Scientist: The target is bacterial formate dehydrogenase subunit gamma.

Target sequence: MTMQPASTEIASRTAAIIHELKGLEGPLLPILHGIQEEFGYVPQDALPVIAEALNISRAEVHGVVTFYHDYRSQPAGRHVLKLCQAEACQSMGSDAIAAKLKSMLGIGFHETTRDGSVTLEPVYCLGLCACSPSAMLDGEVIGRLDDEKLNEIVAEVRS

Starting minibinder: GEKEREIRILRIIRRILEILLQFIYEMYKAGIHSKKLERLQLALHRMHQYVVRRIDELEEEIAQ

This is the structural model for those sequences.
């Protein structure tokens, strides 16, 4: 069970991280990385604080956070399962694998199972197309996904 | 038609933008980033948003 902080706590902790990192060359990604390390995800309430501090639009911040699949919008579960969804990799059948995995876990991308066991995320991974369809479970690559491997993954994350 | 051709070109541009955006992120993870790279990243995100919206608009026009 994951406790999410109050909105005012998010804003104050986000401001502290920004204060520490704002002086860096190109501070946006360092700030986003620091926020994800601090909270385990990038809270929606942090985005306006970042935009105002860096004098960029909320749309610009949101675009960065939502494009790079390393950033999570919800607290992570005990396991993180990433499935390759890059445009070039989708031609190798990752959409069909994604549909099966969502059905088996009962969640979509950027979601965590009700029991907190696994978070499902898409990933853009240069070079993973050679092992397609592929996933990463807690940083370990699992290539050439098929139904048996999906069953093994689901059993692993639910144990 | 001319609209369908434009969509095909825009999808190629979108793929290129997504690759460049991922490359900049990988450079950051490797310790290579700067104010200039950040400005480029934000400009590429704005271009990506435009291309996605333009494809959607053209697809709607064809459907009408």
């Amino acid at each position: 069970m994951t406790m999410q902080p109050a909105s005012t706590e998010i804003a104050s902790r986000t401001a502290a991280i920004i204060h520490e990192l704002k002086g860096l060359e190109g501070p946006l990604l360092p700030i986003l990385h620091g926020i994800q390390e601090e909270f385990g995800y990038v809270p929606q309430d942090a985005l306006p604080v970042i935009a105002e501090a860096l004098n960029i639009s909320r749309a610009e911040v949101h675009g960065v956070v939502t494009f790079y699949h390393d950033y999570r919008s919800q607290p992570a579960g005990r396991h993180v399962l990433k499935l390759c969804q890059a445009e070039a990799c989708q031609s190798m059948g990752s959409d069909a694998i994604a549909a099966k995995l969502k059905s088996m876990l009962g969640i979509g991308f950027h979601e965590t199972t009700r029991d907190g066991s696994v978070t499902l995320e898409p990933v853009y991974c240069l070079g993973l197309c050679a092992c397609s369809p592929s996933a990463m479970l807690d940083g370990e690559v699992i290539g050439r996904l098929d139904d048996e491997k999906l069953n093994e993954i689901v059993a692993e994350v639910r144990s | 038609g001319e609209k369908e051709r434009e969509i095909r070109i825009l999808r190629i541009i979108r793929r290129i933008l997504e690759i460049l955006l991922q490359f900049i992120y990988e450079m950051y993870k490797a310790g290579i980033h700067s104010k200039k790279l950040e400005r480029l990243q934000l400009a590429l995100h704005r271009m990506h948003q435009y291309v996605v919206r333009r494809i959607d608009e053209l697809e709607e026009e064809i459907a009408q």

All structures and outcomes here are computed predictions, not experimental measurements.

The first candidate swaps the binder's Tyr25 to Phe and Lys35 to Asn. Which way does binding move?

Colleague: Upward: predicted binding improves. In helix 1, Phe25 gives up the tyrosine's hydrogen bond to target Asp70, but still lies against target Leu29, Tyr68 and Asp70 and adds target His33 and Tyr71. In helix 2, Lys35 only grazes target Glu25 and Gly26, whereas the shorter Asn hydrogen-bonds to both. Either swap could be responsible, and both carry forward into the parent, our best design so far.

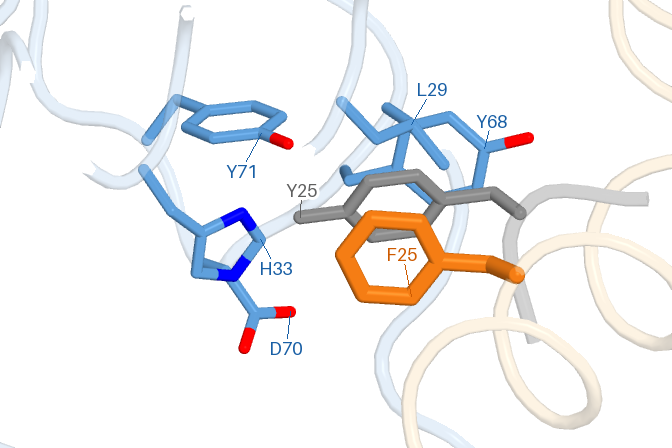
Binder Tyr25 to Phe, with the old side chain gray, the new one orange, and target Leu29, His33, Tyr68, Asp70 and Tyr71 blue. Dashes in these pictures mark polar contacts in a single prediction; only those that persist from model to model count as bonds in the text.

Scientist: What follows from Glu38 to Phe with Arg46 to Glu?

Colleague: Decline, in predicted binding. Both sit in helix 2. Phe38 reaches target Ile56 but cannot keep the glutamate's hydrogen bond to the target's Leu28 backbone. Glu46 replaces a salt bridge to target Glu60 with a like charge, which probably repels it.

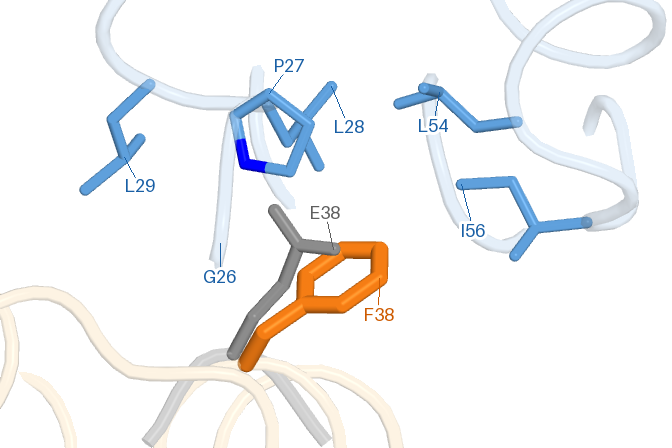
Binder Glu38 to Phe beside target Gly26, Leu28 and Ile56.

Scientist: Would you expect Leu21 to Tyr with His45 to Gln to destabilise the complex?

Colleague: Yes, the prediction is a less stable complex. His45, in helix 2, fits against target Gly63, Val64, Phe67 and Tyr68 and hydrogen-bonds to Tyr68; Gln keeps only the Gly63 contact. In helix 1, Tyr21 adds packing against target Tyr68. Losing the histidine ring looks costly, though the bulkier Tyr21 may contribute.

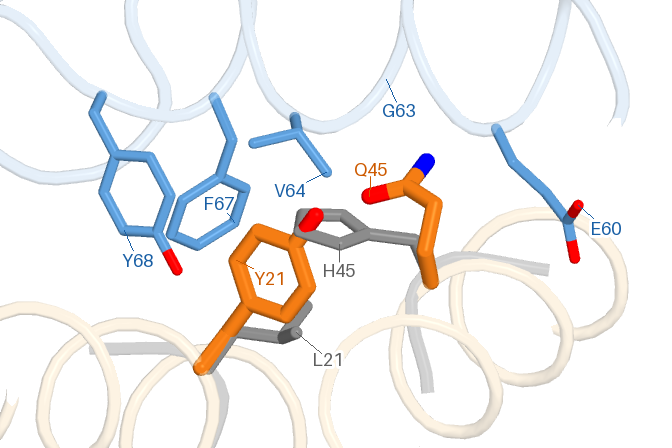
Binder His45 to Gln and Leu21 to Tyr around target Gly63, Val64, Phe67 and Tyr68.

Scientist: How do Arg14 to Lys and Leu42 to Val affect affinity?

Colleague: Computed affinity decreases. Lys14, in helix 1, forms a salt bridge with target Glu87 and still bonds to Gln90, but loses arginine's hydrogen bond to the target's Gln85 backbone. In helix 2, Val42 meets target Glu60 instead of Ile56, plausibly a poorer partner for a hydrophobic side chain.

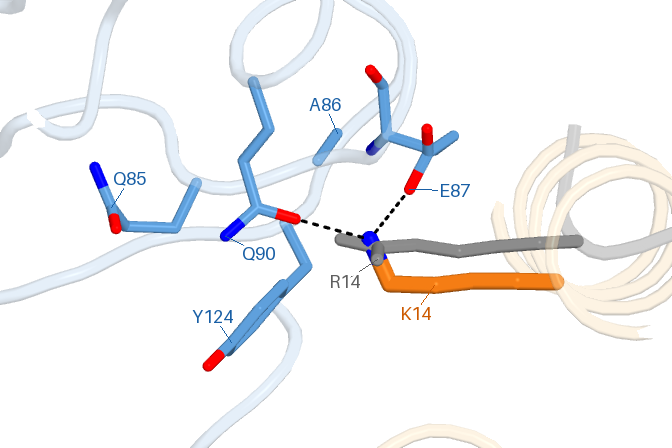
Binder Arg14 to Lys near target Gln85, Glu87 and Gln90.

Scientist: Is Arg15 to Lys with Leu21 to Ile predicted to strengthen or weaken binding?

Colleague: Predicted to weaken it. Along helix 1, Lys15 rests on target Glu87, which the arginine only brushes, and Ile21 touches target Tyr68 as well as Phe67. These contacts don't explain the decline. Isoleucine branches close to the backbone and may suit the helix less well.

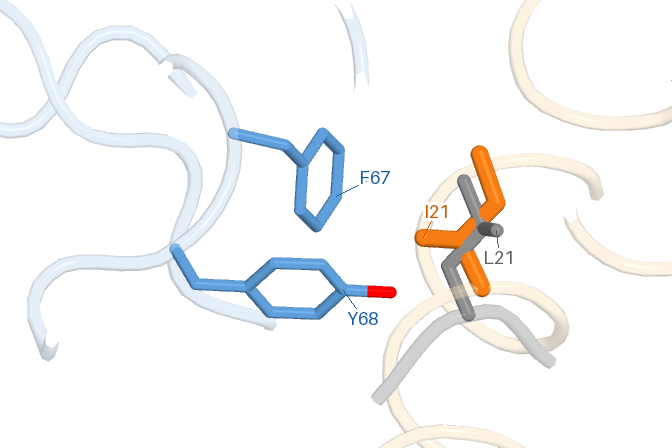
Binder Leu21 to Ile beside target Phe67 and Tyr68.

Scientist: Which direction does binding take with Gln41 to Tyr and His48 to Ile?

Colleague: Neither: modelled binding holds about level, so the parent stays. In helix 2, Tyr41 trades a hydrogen bond to target Tyr68 for packing against target Leu29 and Val64. His48 leans on target Phe67 and Tyr124, while Ile48 hardly reaches Phe67. Gains and losses may cancel.

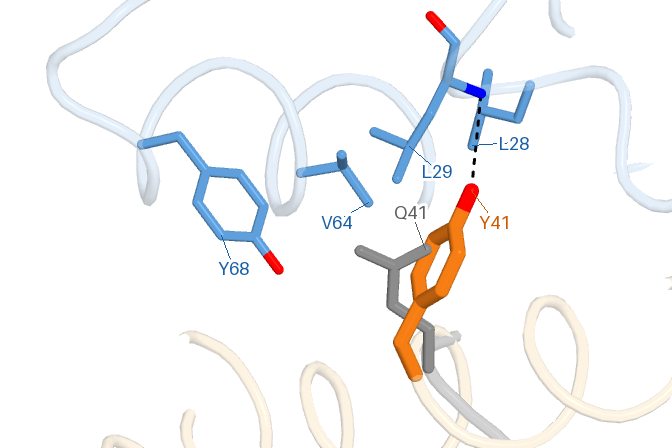
Binder Gln41 to Tyr among target Leu29, Val64 and Tyr68.

Scientist: Give me a verdict on the effect of Glu18 to Gln with Lys29 to Arg.

Colleague: None, to speak of, in the prediction. Both lie in helix 1. Arg29 gains a salt bridge to target Asp70. Gln18 stays on target Phe67 but lets go of Ala86 and the Glu87 backbone, and binder Arg14 loses its nearby contacts, perhaps offsetting the new bridge.

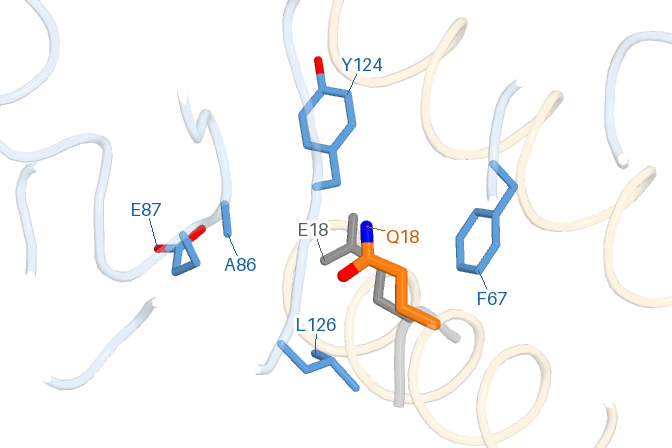
Binder Glu18 to Gln near target Phe67, Ala86 and Glu87.

Scientist: Would Asn35 to Ser with His48 to Tyr destabilise the complex?

Colleague: No, its expected stability is much the same. The small, polar Ser35 retains a hydrogen bond to target Glu25, though not to Gly26. Tyr48 keeps a ring against target Phe67 but leaves Tyr124. The surviving contacts may be sufficient.

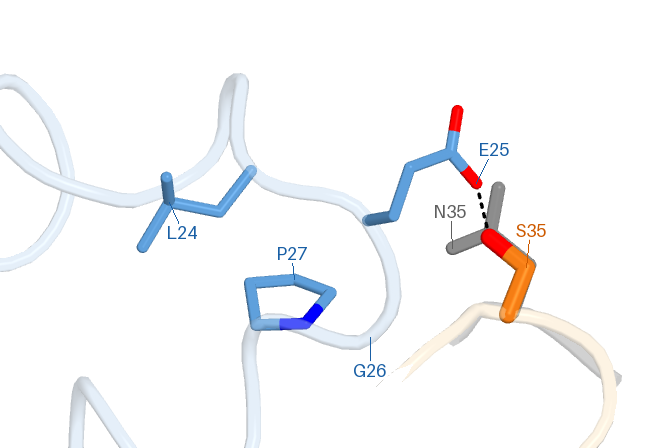
Binder Asn35 to Ser beside target Glu25 and Gly26.

Scientist: How do you rate Arg11 to Tyr with Asn35 to His for affinity?

Colleague: No discernible effect is predicted. In helix 1, Tyr11 loses arginine's salt bridge to target Glu87 and finds no lasting partner, which suggests the bridge is dispensable. His35, able to donate and accept hydrogen bonds like Asn, still bonds to target Glu25 and the Gly26 backbone.

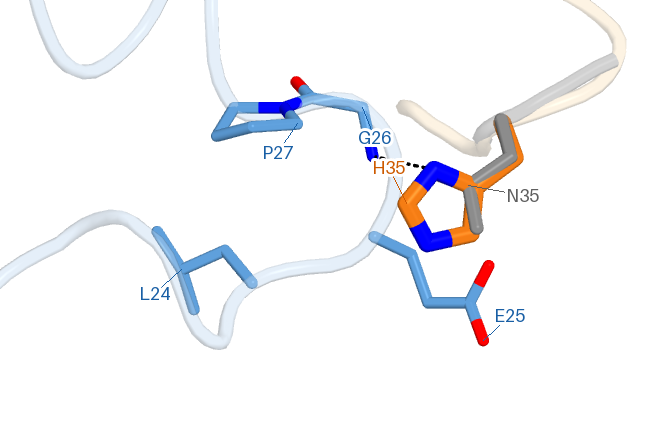
Binder Asn35 to His against the target loop from Leu24 to Pro27.

Scientist: Does Leu21 to Met, on its own, strengthen or weaken binding?

Colleague: It is predicted to strengthen it, and this becomes the parent. Met21 makes the same contacts as Leu, resting on target Phe67 with a backbone hydrogen bond to Tyr68. Elsewhere, binder Gln41 gains target Leu29, binder His45 bonds to the target's Gly63 backbone, and binder His48 leaves target Tyr124. My inference is that a flexible, unbranched side chain lets its neighbours settle better.

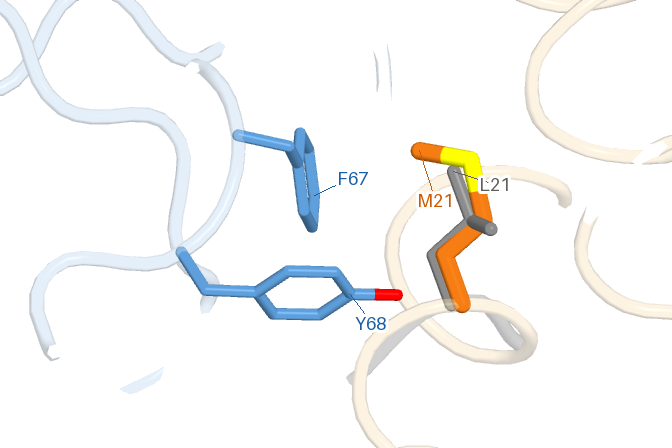
Binder Leu21 to Met beside target Phe67 and Tyr68.

Scientist: Which way does binding go with Glu18 to Phe and Asn35 to Arg?

Colleague: Downward: predicted binding deteriorates sharply. Phe18 lies on target Phe67 as the glutamate does, but Arg35 merely skims target Glu25 and Gly26, without asparagine's hydrogen bonds. Arginine may be too long to engage that loop, though Phe18 could share the blame.

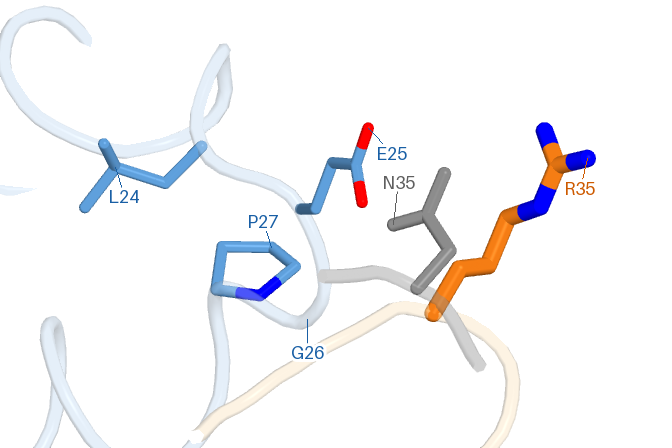
Binder Asn35 to Arg near target Glu25 and Gly26.

Scientist: And a verdict on Met21 to Ile with Asn35 to Lys?

Colleague: Decline, and a large one, as modelled. Ile21 keeps target Phe67 and adds packing on Tyr68, while Lys35 forfeits the hydrogen bonds to target Glu25 and Gly26. The swaps aren't separated, but a positive charge near that glutamate seems no substitute for well-placed hydrogen bonds.

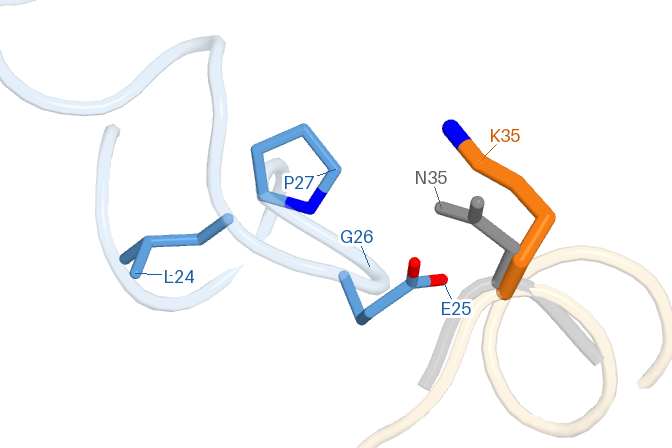
Binder Asn35 to Lys near target Glu25 and Gly26.

Scientist: Would you expect Met21 to Trp to destabilise the complex?

Colleague: Yes, severely, according to the prediction. Trp21 covers target Phe67 and Tyr68, but binder His45 loses its packing on target Val64 and its hydrogen bonds to Gly63 and Tyr68. The large ring probably crowds a patch that both binder helices share.

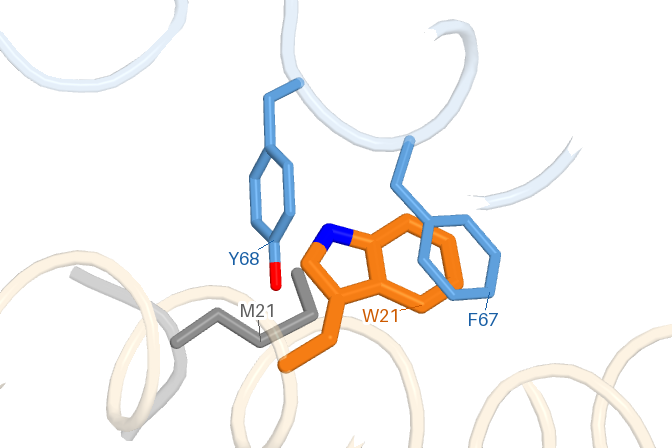
Binder Met21 to Trp beside target Phe67 and Tyr68.

Scientist: What do Phe25 to Arg and Ser34 to Ile do to affinity?

Colleague: Predicted affinity falls steeply. Arg25 stays on target Tyr68 and gains a salt bridge to Asp70 and a hydrogen bond to His69, yet abandons target Leu29, His33 and Tyr71. Those polar links apparently cannot replace the ring's packing. In the binder's loop, residue 34 has little contact either way, though neighbouring binder His33 loses its bond to the target's Glu25 backbone.

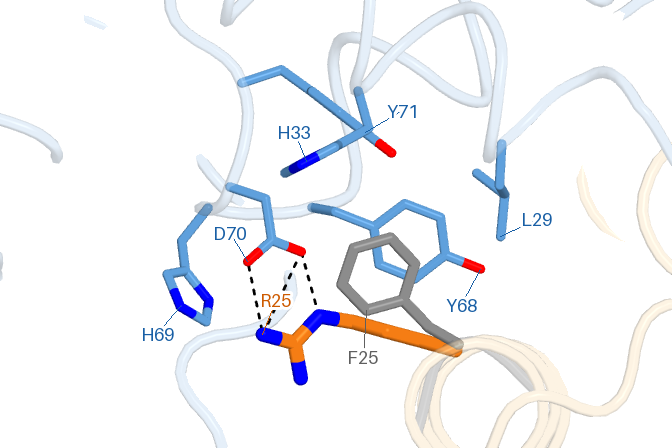
Binder Phe25 to Arg among target Leu29, His33, Tyr68, His69, Asp70 and Tyr71.

Scientist: Should Lys29 to Thr strengthen or weaken binding?

Colleague: Neither; predicted binding stays about the same. Lys29 only brushes target Asp70 and Thr29 has no consistent contact, so there seems little to lose.

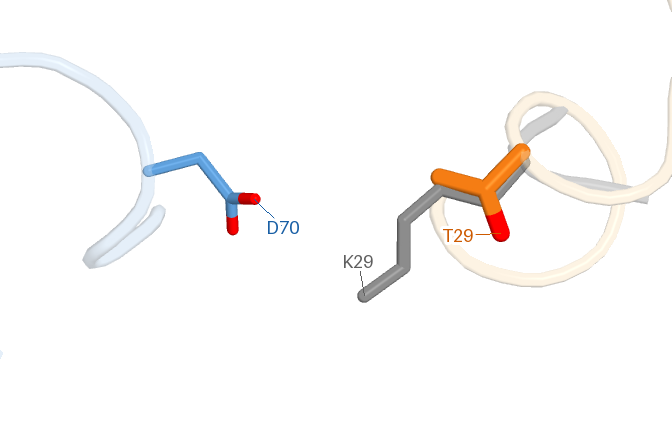
Binder Lys29 to Thr near target Asp70.

Scientist: In which direction does Phe25 to Thr move binding?

Colleague: Far downward, in the prediction. The small Thr25 reaches only target Tyr68, leaving the target's Leu29, His33, Asp70 and Tyr71. This lone swap isolates the position, and suggests that it takes a broad ring to span this patch.

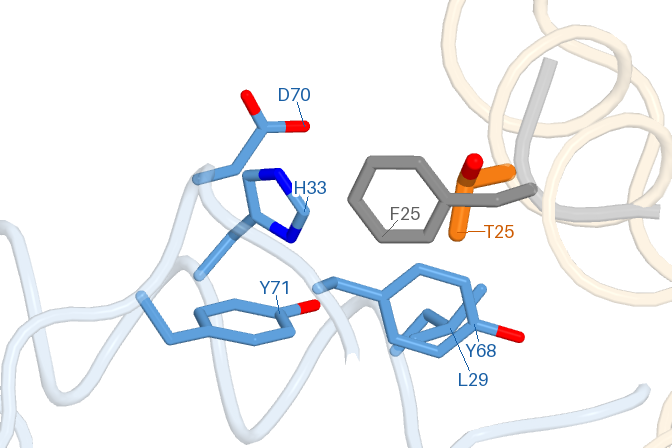
Binder Phe25 to Thr among target Leu29, His33, Tyr68, Asp70 and Tyr71.

Scientist: Sum up Glu18 to Arg with Tyr28 to Ala.

Colleague: Decline, for computed binding. Tyr28, in helix 1, covers target Leu29, Pro30 and His33, whereas alanine's methyl reaches only Leu29. Arg18 remains on target Phe67, and binder Leu42 slips off target Ile56. Lost packing is a plausible cause, but the charge reversal may matter too.

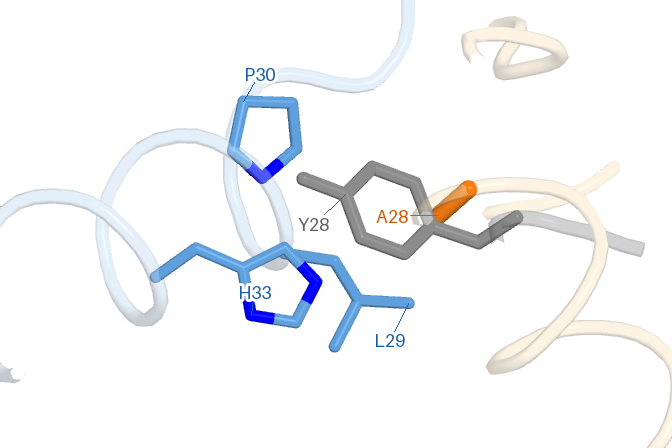
Binder Tyr28 to Ala beside target Leu29, Pro30 and His33.

Scientist: Would Gln22 to Asn with Gln41 to Met destabilise the complex?

Colleague: No, it is predicted to be stabilised, and this candidate becomes the parent. In helix 1, Gln22 scarcely meets the target, but the shorter Asn nestles against target Phe67, Cys125 and Leu126 and hydrogen-bonds to the Tyr124 backbone. Met41 drops a hydrogen bond to target Tyr68 and stays on Leu29, a natural partner for a nonpolar side chain. Either swap may supply the gain.

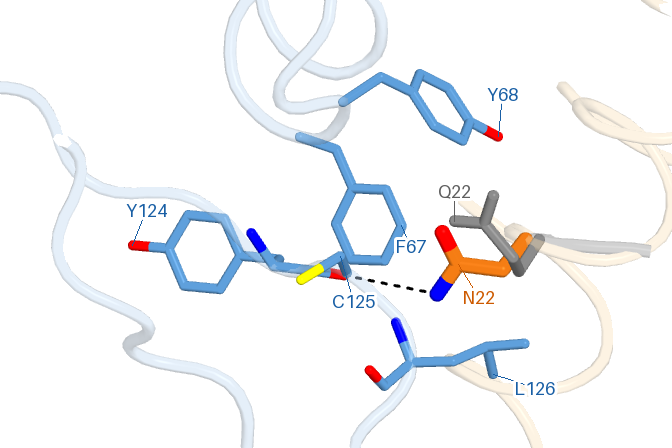
Binder Gln22 to Asn among target Phe67, Tyr124, Cys125 and Leu126.

Scientist: How does affinity respond to Arg15 to Val with Ile19 to Asn?

Colleague: Predicted affinity shows no clear change, so the parent stays. On helix 1, Val15 loses the salt bridge to target Glu87 and the contact with Ala88, and Asn19 loses isoleucine's packing on target Leu126. Binder Phe25 and Tyr28 pick up target His33, which may compensate.

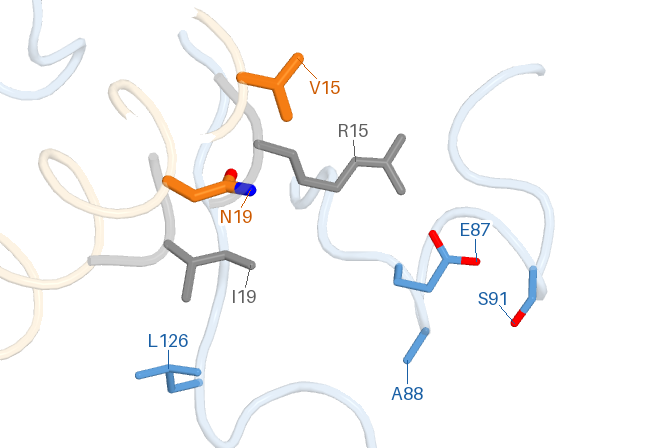
Binder Arg15 to Val and Ile19 to Asn near target Glu87, Ala88 and Leu126.

Scientist: Which design comes out best overall?

Colleague: The one carrying Leu21 to Met, Gln22 to Asn, Tyr25 to Phe, Lys35 to Asn and Gln41 to Met. It is predicted to bind far better than the start, with a confidently modelled interface.

Its sequence: GEKEREIRILRIIRRILEILMNFIFEMYKAGIHSNKLERLMLALHRMHQYVVRRIDELEEEIAQ

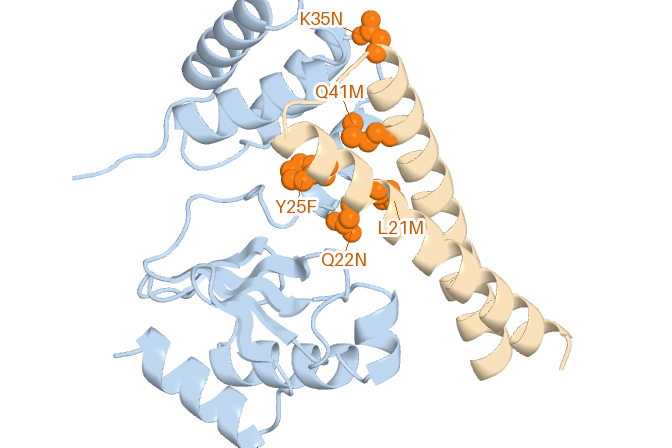
The whole final complex, with the target pale blue, the binder pale orange, and side chains that differ from the start as orange spheres.

Scientist: So what does this target want from a binder?

Colleague: The predictions favor close packing around target Leu29, Phe67 and Tyr68. Single swaps give the clearest evidence, for an aromatic Phe at binder position 25 and a flexible Met at 21. Paired swaps suggest keeping the binder's His45 and Tyr28 rings over the same region, and a compact hydrogen-bonding residue at 35 for target Glu25: Asn, with Ser or His apparently tolerated. Binder Asn22, reaching the target's Tyr124 loop, and Met41 are favored together. Binder Arg14, Glu38, Leu42 and Arg46 also look worth keeping, while positions 11, 15, 19 and 29 seem forgiving.

On the binder, the predictions disfavor Trp at 21 and Thr at 25. Less directly, they argue against Ile or Tyr at 21, Arg at 25, long positive side chains at 35, and a negative charge at 46 facing target Glu60.